Scientist: The target, a PilZ domain-containing protein from unclassified Acidobacteriota, presents a site where hydrophobic side chains lie among exposed backbone groups and charged loops. How does a binder cover the greasy parts while satisfying the polar ones?

The target sequence is: MSDKRQAERVPMLGELYGEVMVFQPMLVRDISRGGVTVETRFPLQIDSLHDVRLTLGDRSVILKGRVVHSHISDVDQDIVVYRTGLEFVEPSSAVIGAVVEFIESVKAHRSGM

The starting minibinder, of 86 residues, is: GFSLEEIRRNPDAREFRRAFADGGTEEDPLRVARRLIRRRGSEAAFELLRALYAEVMQTLGYDDSEELQERAFRAFFRRAERAAEQ

Predicted starting complex, target first:
Amino acid sequence: MSDKRQAERVPMLGELYGEVMVFQPMLVRDISRGGVTVETRFPLQIDSLHDVRLTLGDRSVILKGRVVHSHISDVDQDIVVYRTGLEFVEPSSAVIGAVVEFIESVKAHRSGM
Amino acid sequence: GFSLEEIRRNPDAREFRRAFADGGTEEDPLRVARRLIRRRGSEAAFELLRALYAEVMQTLGYDDSEELQERAFRAFFRRAERAAEQ
Repeated sequence: MSDKRQAERVPMLGELYGEVMVFQPMLVRDISRGGVTVETRFPLQIDSLHDVRLTLGDRSVILKGRVVHSHISDVDQDIVVYRTGLEFVEPSSAVIGAVVEFIESVKAHRSGM
Repeated sequence: GFSLEEIRRNPDAREFRRAFADGGTEEDPLRVARRLIRRRGSEAAFELLRALYAEVMQTLGYDDSEELQERAFRAFFRRAERAAEQ
């Protein structure tokens, strides 16, 4: 059977709308196997869920995090910084392993100095 | 200042709240604030935006002191004013 139906492109004339997720870079202040604290220039709603991408050395993982606390951390002229704690929600064992391995790597490096 | 009823009825208030609810960026709230400043002037916009900002932060669950929230609002408003002049 031909693959012609899979290759067909159907023009949309306003019938469909969507959104594209773009990750905003942020400073990670601290990390544990259970969560992160981050700084952003925008507030996040308490109890909301977010996808968080962490760059753990030469690889990255994506976790879901629930905002468990947030507050204004600093105000400098016209810049507002928010500090937000996110608790990981149902991370896979592979993701937990990657986070723990990264933490141990950082600790080992600091001890070898 | 503005009552909660007056704020909830304002069309700009609904758009401002939605900008935060769609959230994860500062750009949409600033765009609404800039438009309001251009339409009403800085003095009138200041009082309305102060009330809207306070309502939104309370809705998002923030409990920072009134002093810190006021400083944050003024920083936000200054950015919106600068954007309105461009």

Colleague: All structures and outcomes here are computed estimates that experiments would have to confirm. In the starting model, the binder's fourth helix and the following loop cover target Pro43 to Ile46 and Ser70 to Ile72. Its fifth helix runs past target Ile72 toward Asp78.

Scientist: What happens with M57A, in the fourth helix?

Colleague: It is strongly disfavored by the calculation. Binder Met57 rests against target Pro43, and with alanine no reliable binding arrangement emerges. A lone methyl group probably cannot fill the space methionine occupies.

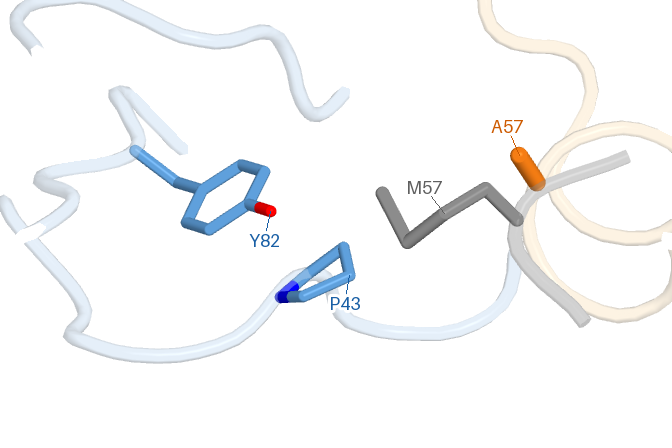
M57A beside target Pro43 and Tyr82, with the old side chain gray, the new one orange and target residues blue. In every panel, a dashed line is a polar contact in that particular model; a bond that most other predictions lack is treated as absent in the text.

Scientist: And A75P, in the fifth helix?

Colleague: The calculation disfavors it heavily. Binder Ala75 sits against target Asp78, whereas the variant cannot be placed with confidence. Proline lacks the amide hydrogen a helix needs, so it may distort this stretch.

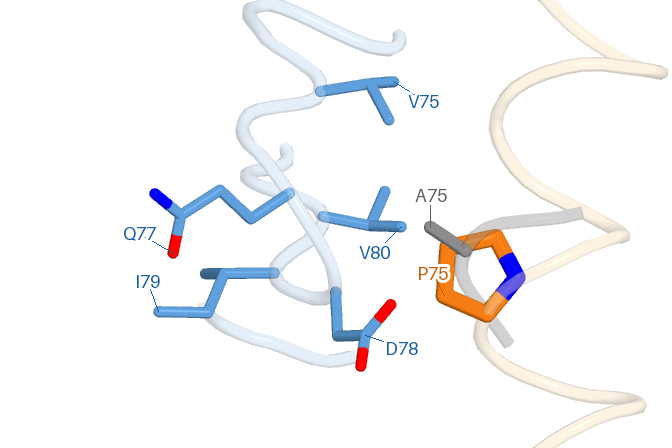
A75P near target Val75, Gln77, Asp78 and Val80.

Scientist: How does L68W/R78P fare in that same helix?

Colleague: This pair is also strongly disfavored. Binder Leu68 contacts target Ile72, and binder Arg78 hydrogen bonds to the backbone of target Gln77. After the edits, the docking is uncertain. Tryptophan could crowd the interface and proline could bend the helix, but their effects cannot be separated.

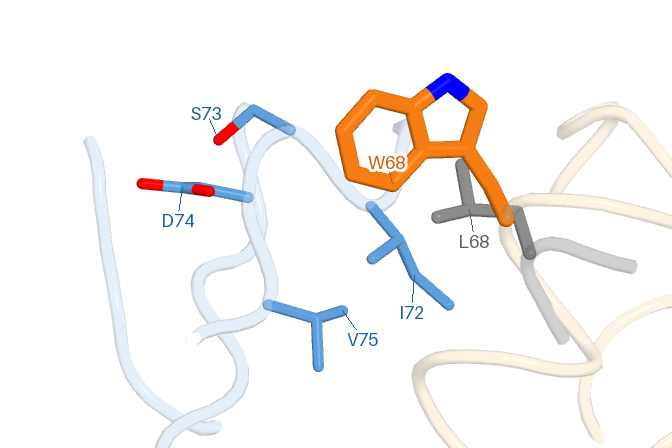
L68W alongside target Ile72 through Val75.

Scientist: What about L60I/D64G, in the fourth helix and the loop after it?

Colleague: It is disfavored by a wide margin, leaving no trustworthy complex. Binder Leu60 lies against target Pro43 and Gln45, with a backbone hydrogen bond to Ile46. Binder Asp64 touches target His71 and Ile72 and bonds to the latter's backbone. Isoleucine's early branch may fit poorly, or glycine may loosen the loop.

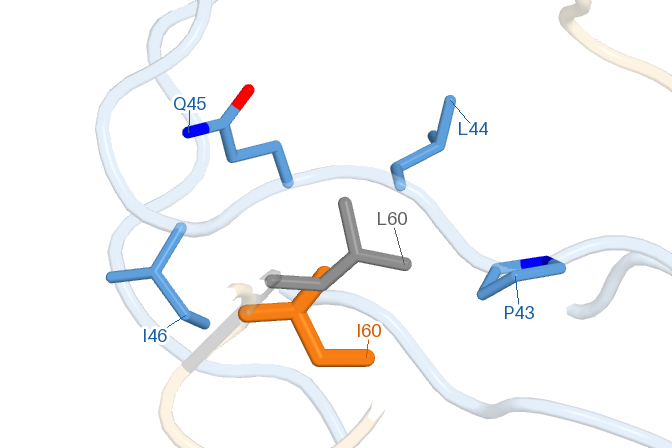
L60I laid onto the earlier design's pose, with target Pro43 through Ile46.

Scientist: Suppose the loop and fifth helix take Y62P/Q69E?

Colleague: The calculation sharply disfavors that and finds no dependable placement. Binder Tyr62 spans target Pro43, Leu44, Ser70, His71 and Tyr82, hydrogen bonding to Ser70 and the Leu44 backbone. Binder Gln69 only grazes target Ile72. Replacing the ring with proline seems the likelier cause, though neither edit is isolated.

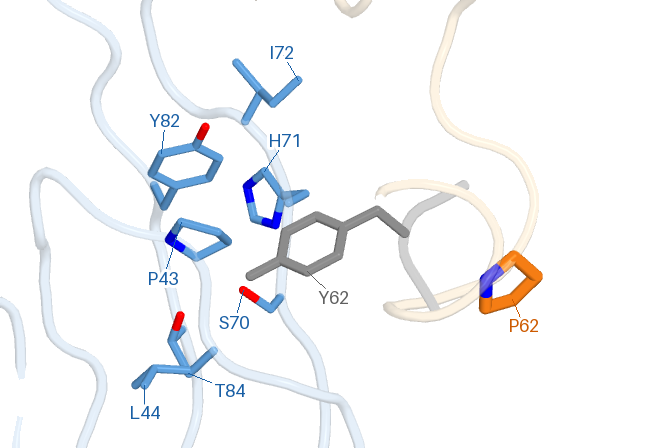
Y62P laid onto the earlier design's pose, with target Pro43, Leu44, Ser70 and Tyr82.

Scientist: What comes of Y53F/L60M, both in the fourth helix?

Colleague: This pair is favored by the calculation and becomes the running best. Binder Phe53 gives up tyrosine's hydrogen bond to target Tyr82 and hardly meets it. Binder Met60 keeps leucine's contacts, including the backbone bond to target Ile46, and adds target Leu44. A flexible, unbranched chain may follow that loop better, but either edit could supply the gain.

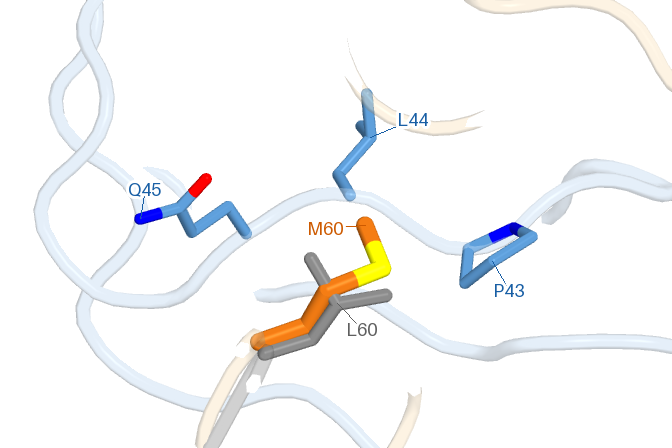
L60M beside target Pro43, Leu44 and Gln45.

Scientist: Building on that, what does F20Y/Y62I do?

Colleague: The calculation is indifferent, so the running best stands. In the second helix, binder Tyr20 meets target Pro43 as phenylalanine does. Binder Ile62 contacts target Ser70, Ile72 and Tyr82 without tyrosine's hydrogen bonds, while binder Ala72 loses touch with target Ile72. Hydrophobic bulk may be enough at binder position 62.

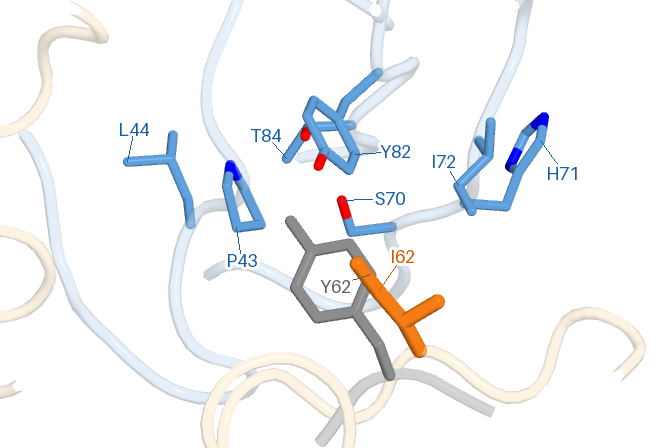
Y62I among target Pro43, Ser70, Ile72 and Tyr82.

Scientist: And the loop edits T25Q/Y62F?

Colleague: They are neither favored nor disfavored, and are not kept. Binder Thr25 leans on target Gln24, which the new glutamine merely brushes. Binder Phe62 retains most of the ring's contacts but loses target Leu44 and the hydrogen bonds, again suggesting that the hydroxyl is dispensable.

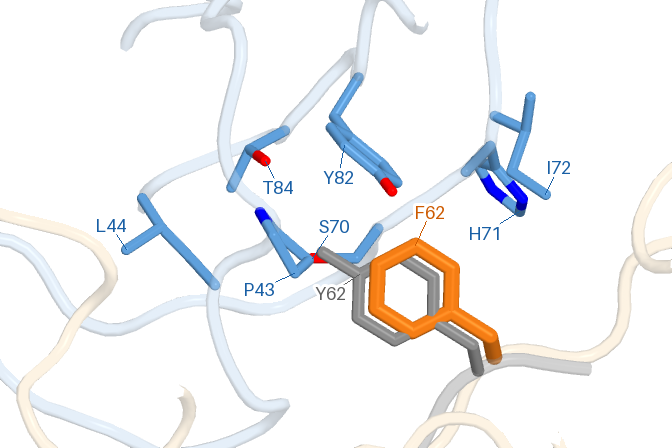
Y62F with target Pro43, Leu44, Ser70, His71 and Tyr82.

Scientist: How about F20M, in the second helix?

Colleague: The calculation favors it, and it joins the running best. Binder Met20 still covers target Pro43. Elsewhere, binder Met57 regains its contact with that proline, and binder Arg78 settles against target Asp78. A pliable chain in place of a rigid ring may let the helices seat more closely.

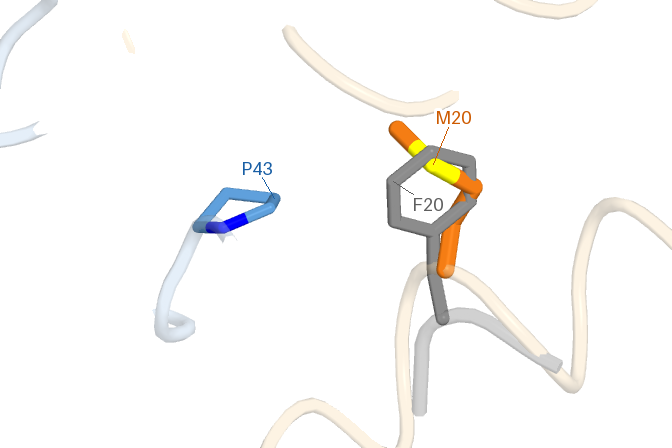
F20M next to target Pro43.

Scientist: What does R79Q do in the fifth helix?

Colleague: It is strongly disfavored. Binder Arg79 lies along target Asp78, although it is also near the positive charge of target Arg41. Glutamine scarcely reaches either. Arginine's reach and attraction to the aspartate plausibly outweigh the repulsion.

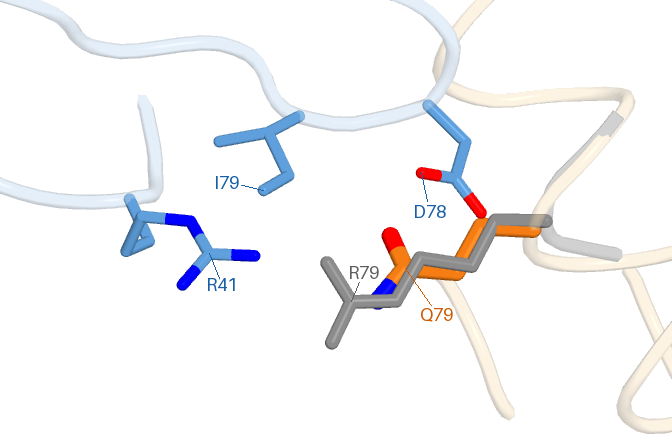
R79Q near target Arg41, Asp78 and Ile79.

Scientist: And D64K, in the loop before that helix?

Colleague: The calculation disfavors it severely, and the binder's position becomes uncertain. Binder Asp64 can accept a hydrogen bond from the backbone of target Ile72, which lysine's side chain cannot. Neither could the earlier glycine supply such an acceptor, so both results fit a need for one here.

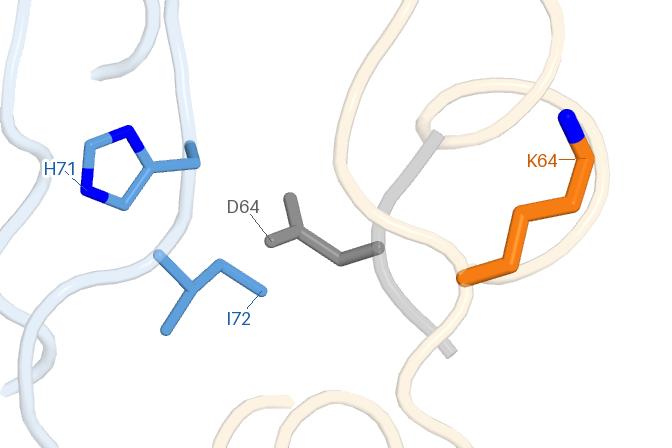
D64K beside target His71 and Ile72.

Scientist: What follows from G24W/M60T, in a loop and the fourth helix?

Colleague: The pair is heavily disfavored. Binder Gly24 only skims the target, whereas Trp24 presses against target Met26, Val38, Thr40, Leu44, His50 and Leu86, hydrogen bonding to His50. Binder Thr60 moves to target Ser70, binder Thr59 takes over the backbone bond to target Ile46, and binder Tyr62 leaves target Pro43 and Leu44. The interface appears to slip out of register, so new contacts need not mean better predicted binding.

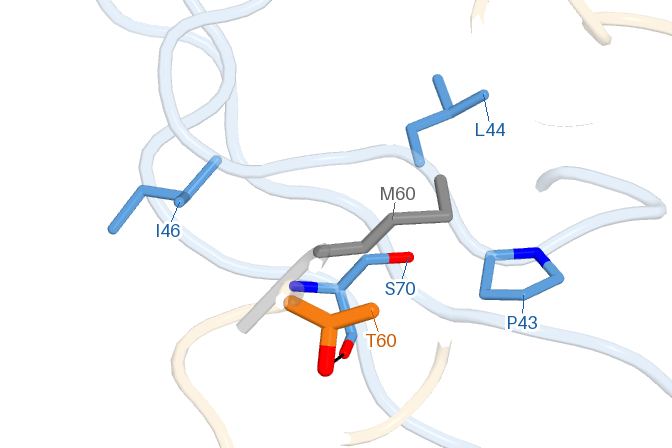
M60T with the old binder laid onto the new pose, showing target Pro43, Leu44, Ile46 and Ser70.

Scientist: How does D63N/A83E turn out?

Colleague: It is favored by the calculation, and both edits are carried forward. Neither binder position, 63 in the loop or 83 in the fifth helix, touches the target consistently before or after. The contacts do not explain this gain.

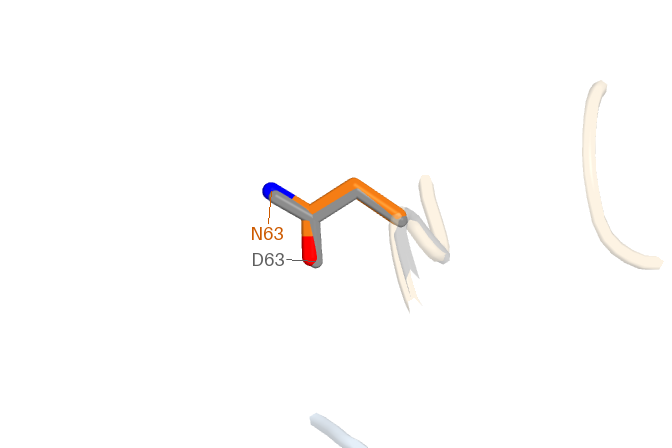
D63N, with no target residue close enough to be drawn.

Scientist: What about L52M/Q69I, in the fourth and fifth helices?

Colleague: That pair is disfavored. Binder residue 52 has no lasting target contact in either form, and residue 69 still just grazes target Ile72. Binder Met57 picks up target Tyr82, but binder Glu26 leaves target Arg41, and binder Arg71 loses its hydrogen bond to the target Val75 backbone. The cost may therefore be indirect.

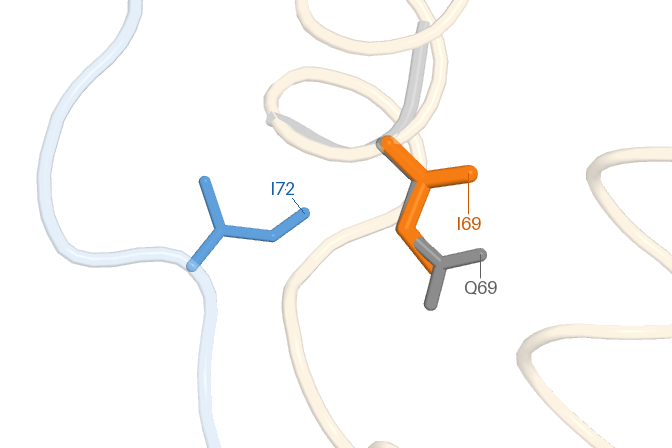
Q69I near target Ile72.

Scientist: And F53L/A72I, in those same helices?

Colleague: The calculation strongly disfavors it, giving no convincing bound structure. Binder Phe53 lightly touches target Tyr82, while binder Ala72 nestles against target Ile72 and Val80. Isoleucine may be too large there, or losing the aromatic ring may unsettle the binder's own packing.

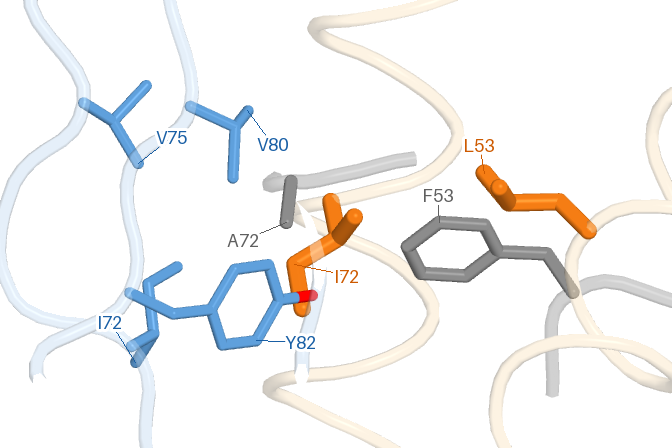
F53L/A72I with target Ile72, Val75, Val80 and Tyr82.

Scientist: What does F2Y do, near the amino terminus?

Colleague: The calculation has no real preference, so phenylalanine stays. Neither ring makes sustained contact with the target, which presumably leaves the added hydroxyl little to contribute.

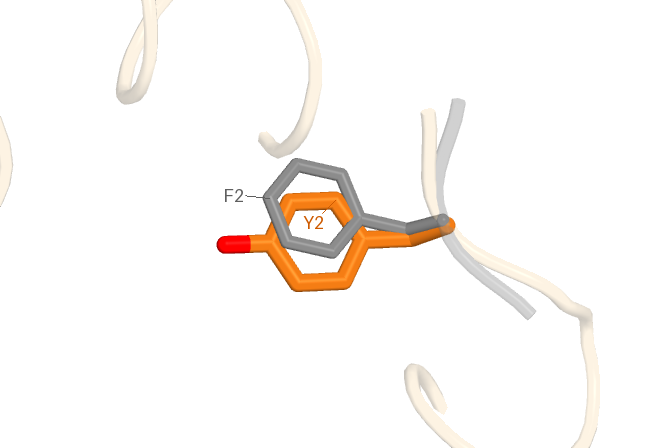
F2Y, with no target residue near enough to be shown.

Scientist: And R79L, in the fifth helix?

Colleague: It is disfavored by a large margin. Binder Leu79 still touches target Asp78 and removes the like charge near target Arg41, but binder Glu26 loses its contact with that arginine. Together with the glutamine result, this suggests the position needs arginine's charge or length.

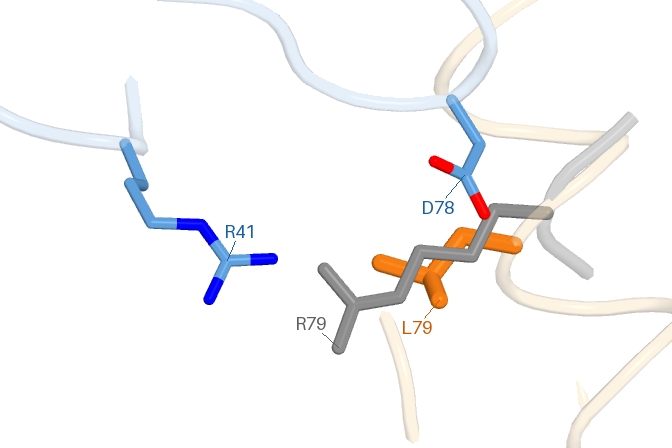
R79L beside target Arg41 and Asp78.

Scientist: Which design is best overall?

Colleague: The one carrying F20M/Y53F/L60M/D63N/A83E. The calculation strongly favors it over the start and predicts its interface with confidence.

Its sequence is: GFSLEEIRRNPDAREFRRAMADGGTEEDPLRVARRLIRRRGSEAAFELLRALFAEVMQTMGYNDSEELQERAFRAFFRRAEREAEQ

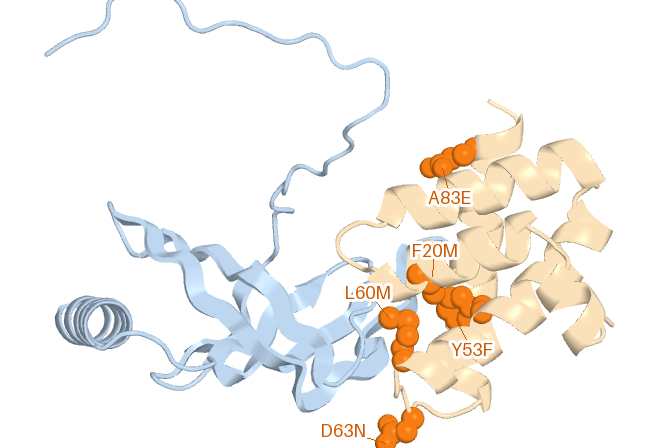
The whole final complex, with the target pale blue, the binder pale orange and side chains that differ from the start as orange spheres.

Scientist: So what does this target want from a binder?

Colleague: The predictions favor flexible hydrophobic side chains around target Pro43, supplied by binder Met20, Met57 and Met60, with the Met60 backbone bonded to target Ile46. Binder position 62 seems to need hydrophobic bulk: tyrosine serves, and phenylalanine or isoleucine is tolerated in paired edits.

Around target Ile72, the favored design keeps a short hydrogen bond acceptor at binder Asp64, an aliphatic Leu68 and a small Ala72. Farther along, binder Arg71 and Arg78 bond to the target backbone at Val75 and Gln77. Target Asp78 is met by long, positive side chains, with binder Arg79 lying against it and binder Arg82 forming a salt bridge.

The predictions disfavor proline in the fifth helix, trimming binder Met57 to alanine, reversing the charge of binder Asp64 and neutralizing binder Arg79. With less certainty, because the edits come in pairs, they also argue against proline at binder position 62, beta-branched residues at 60, and added bulk at 24, 68 or 72.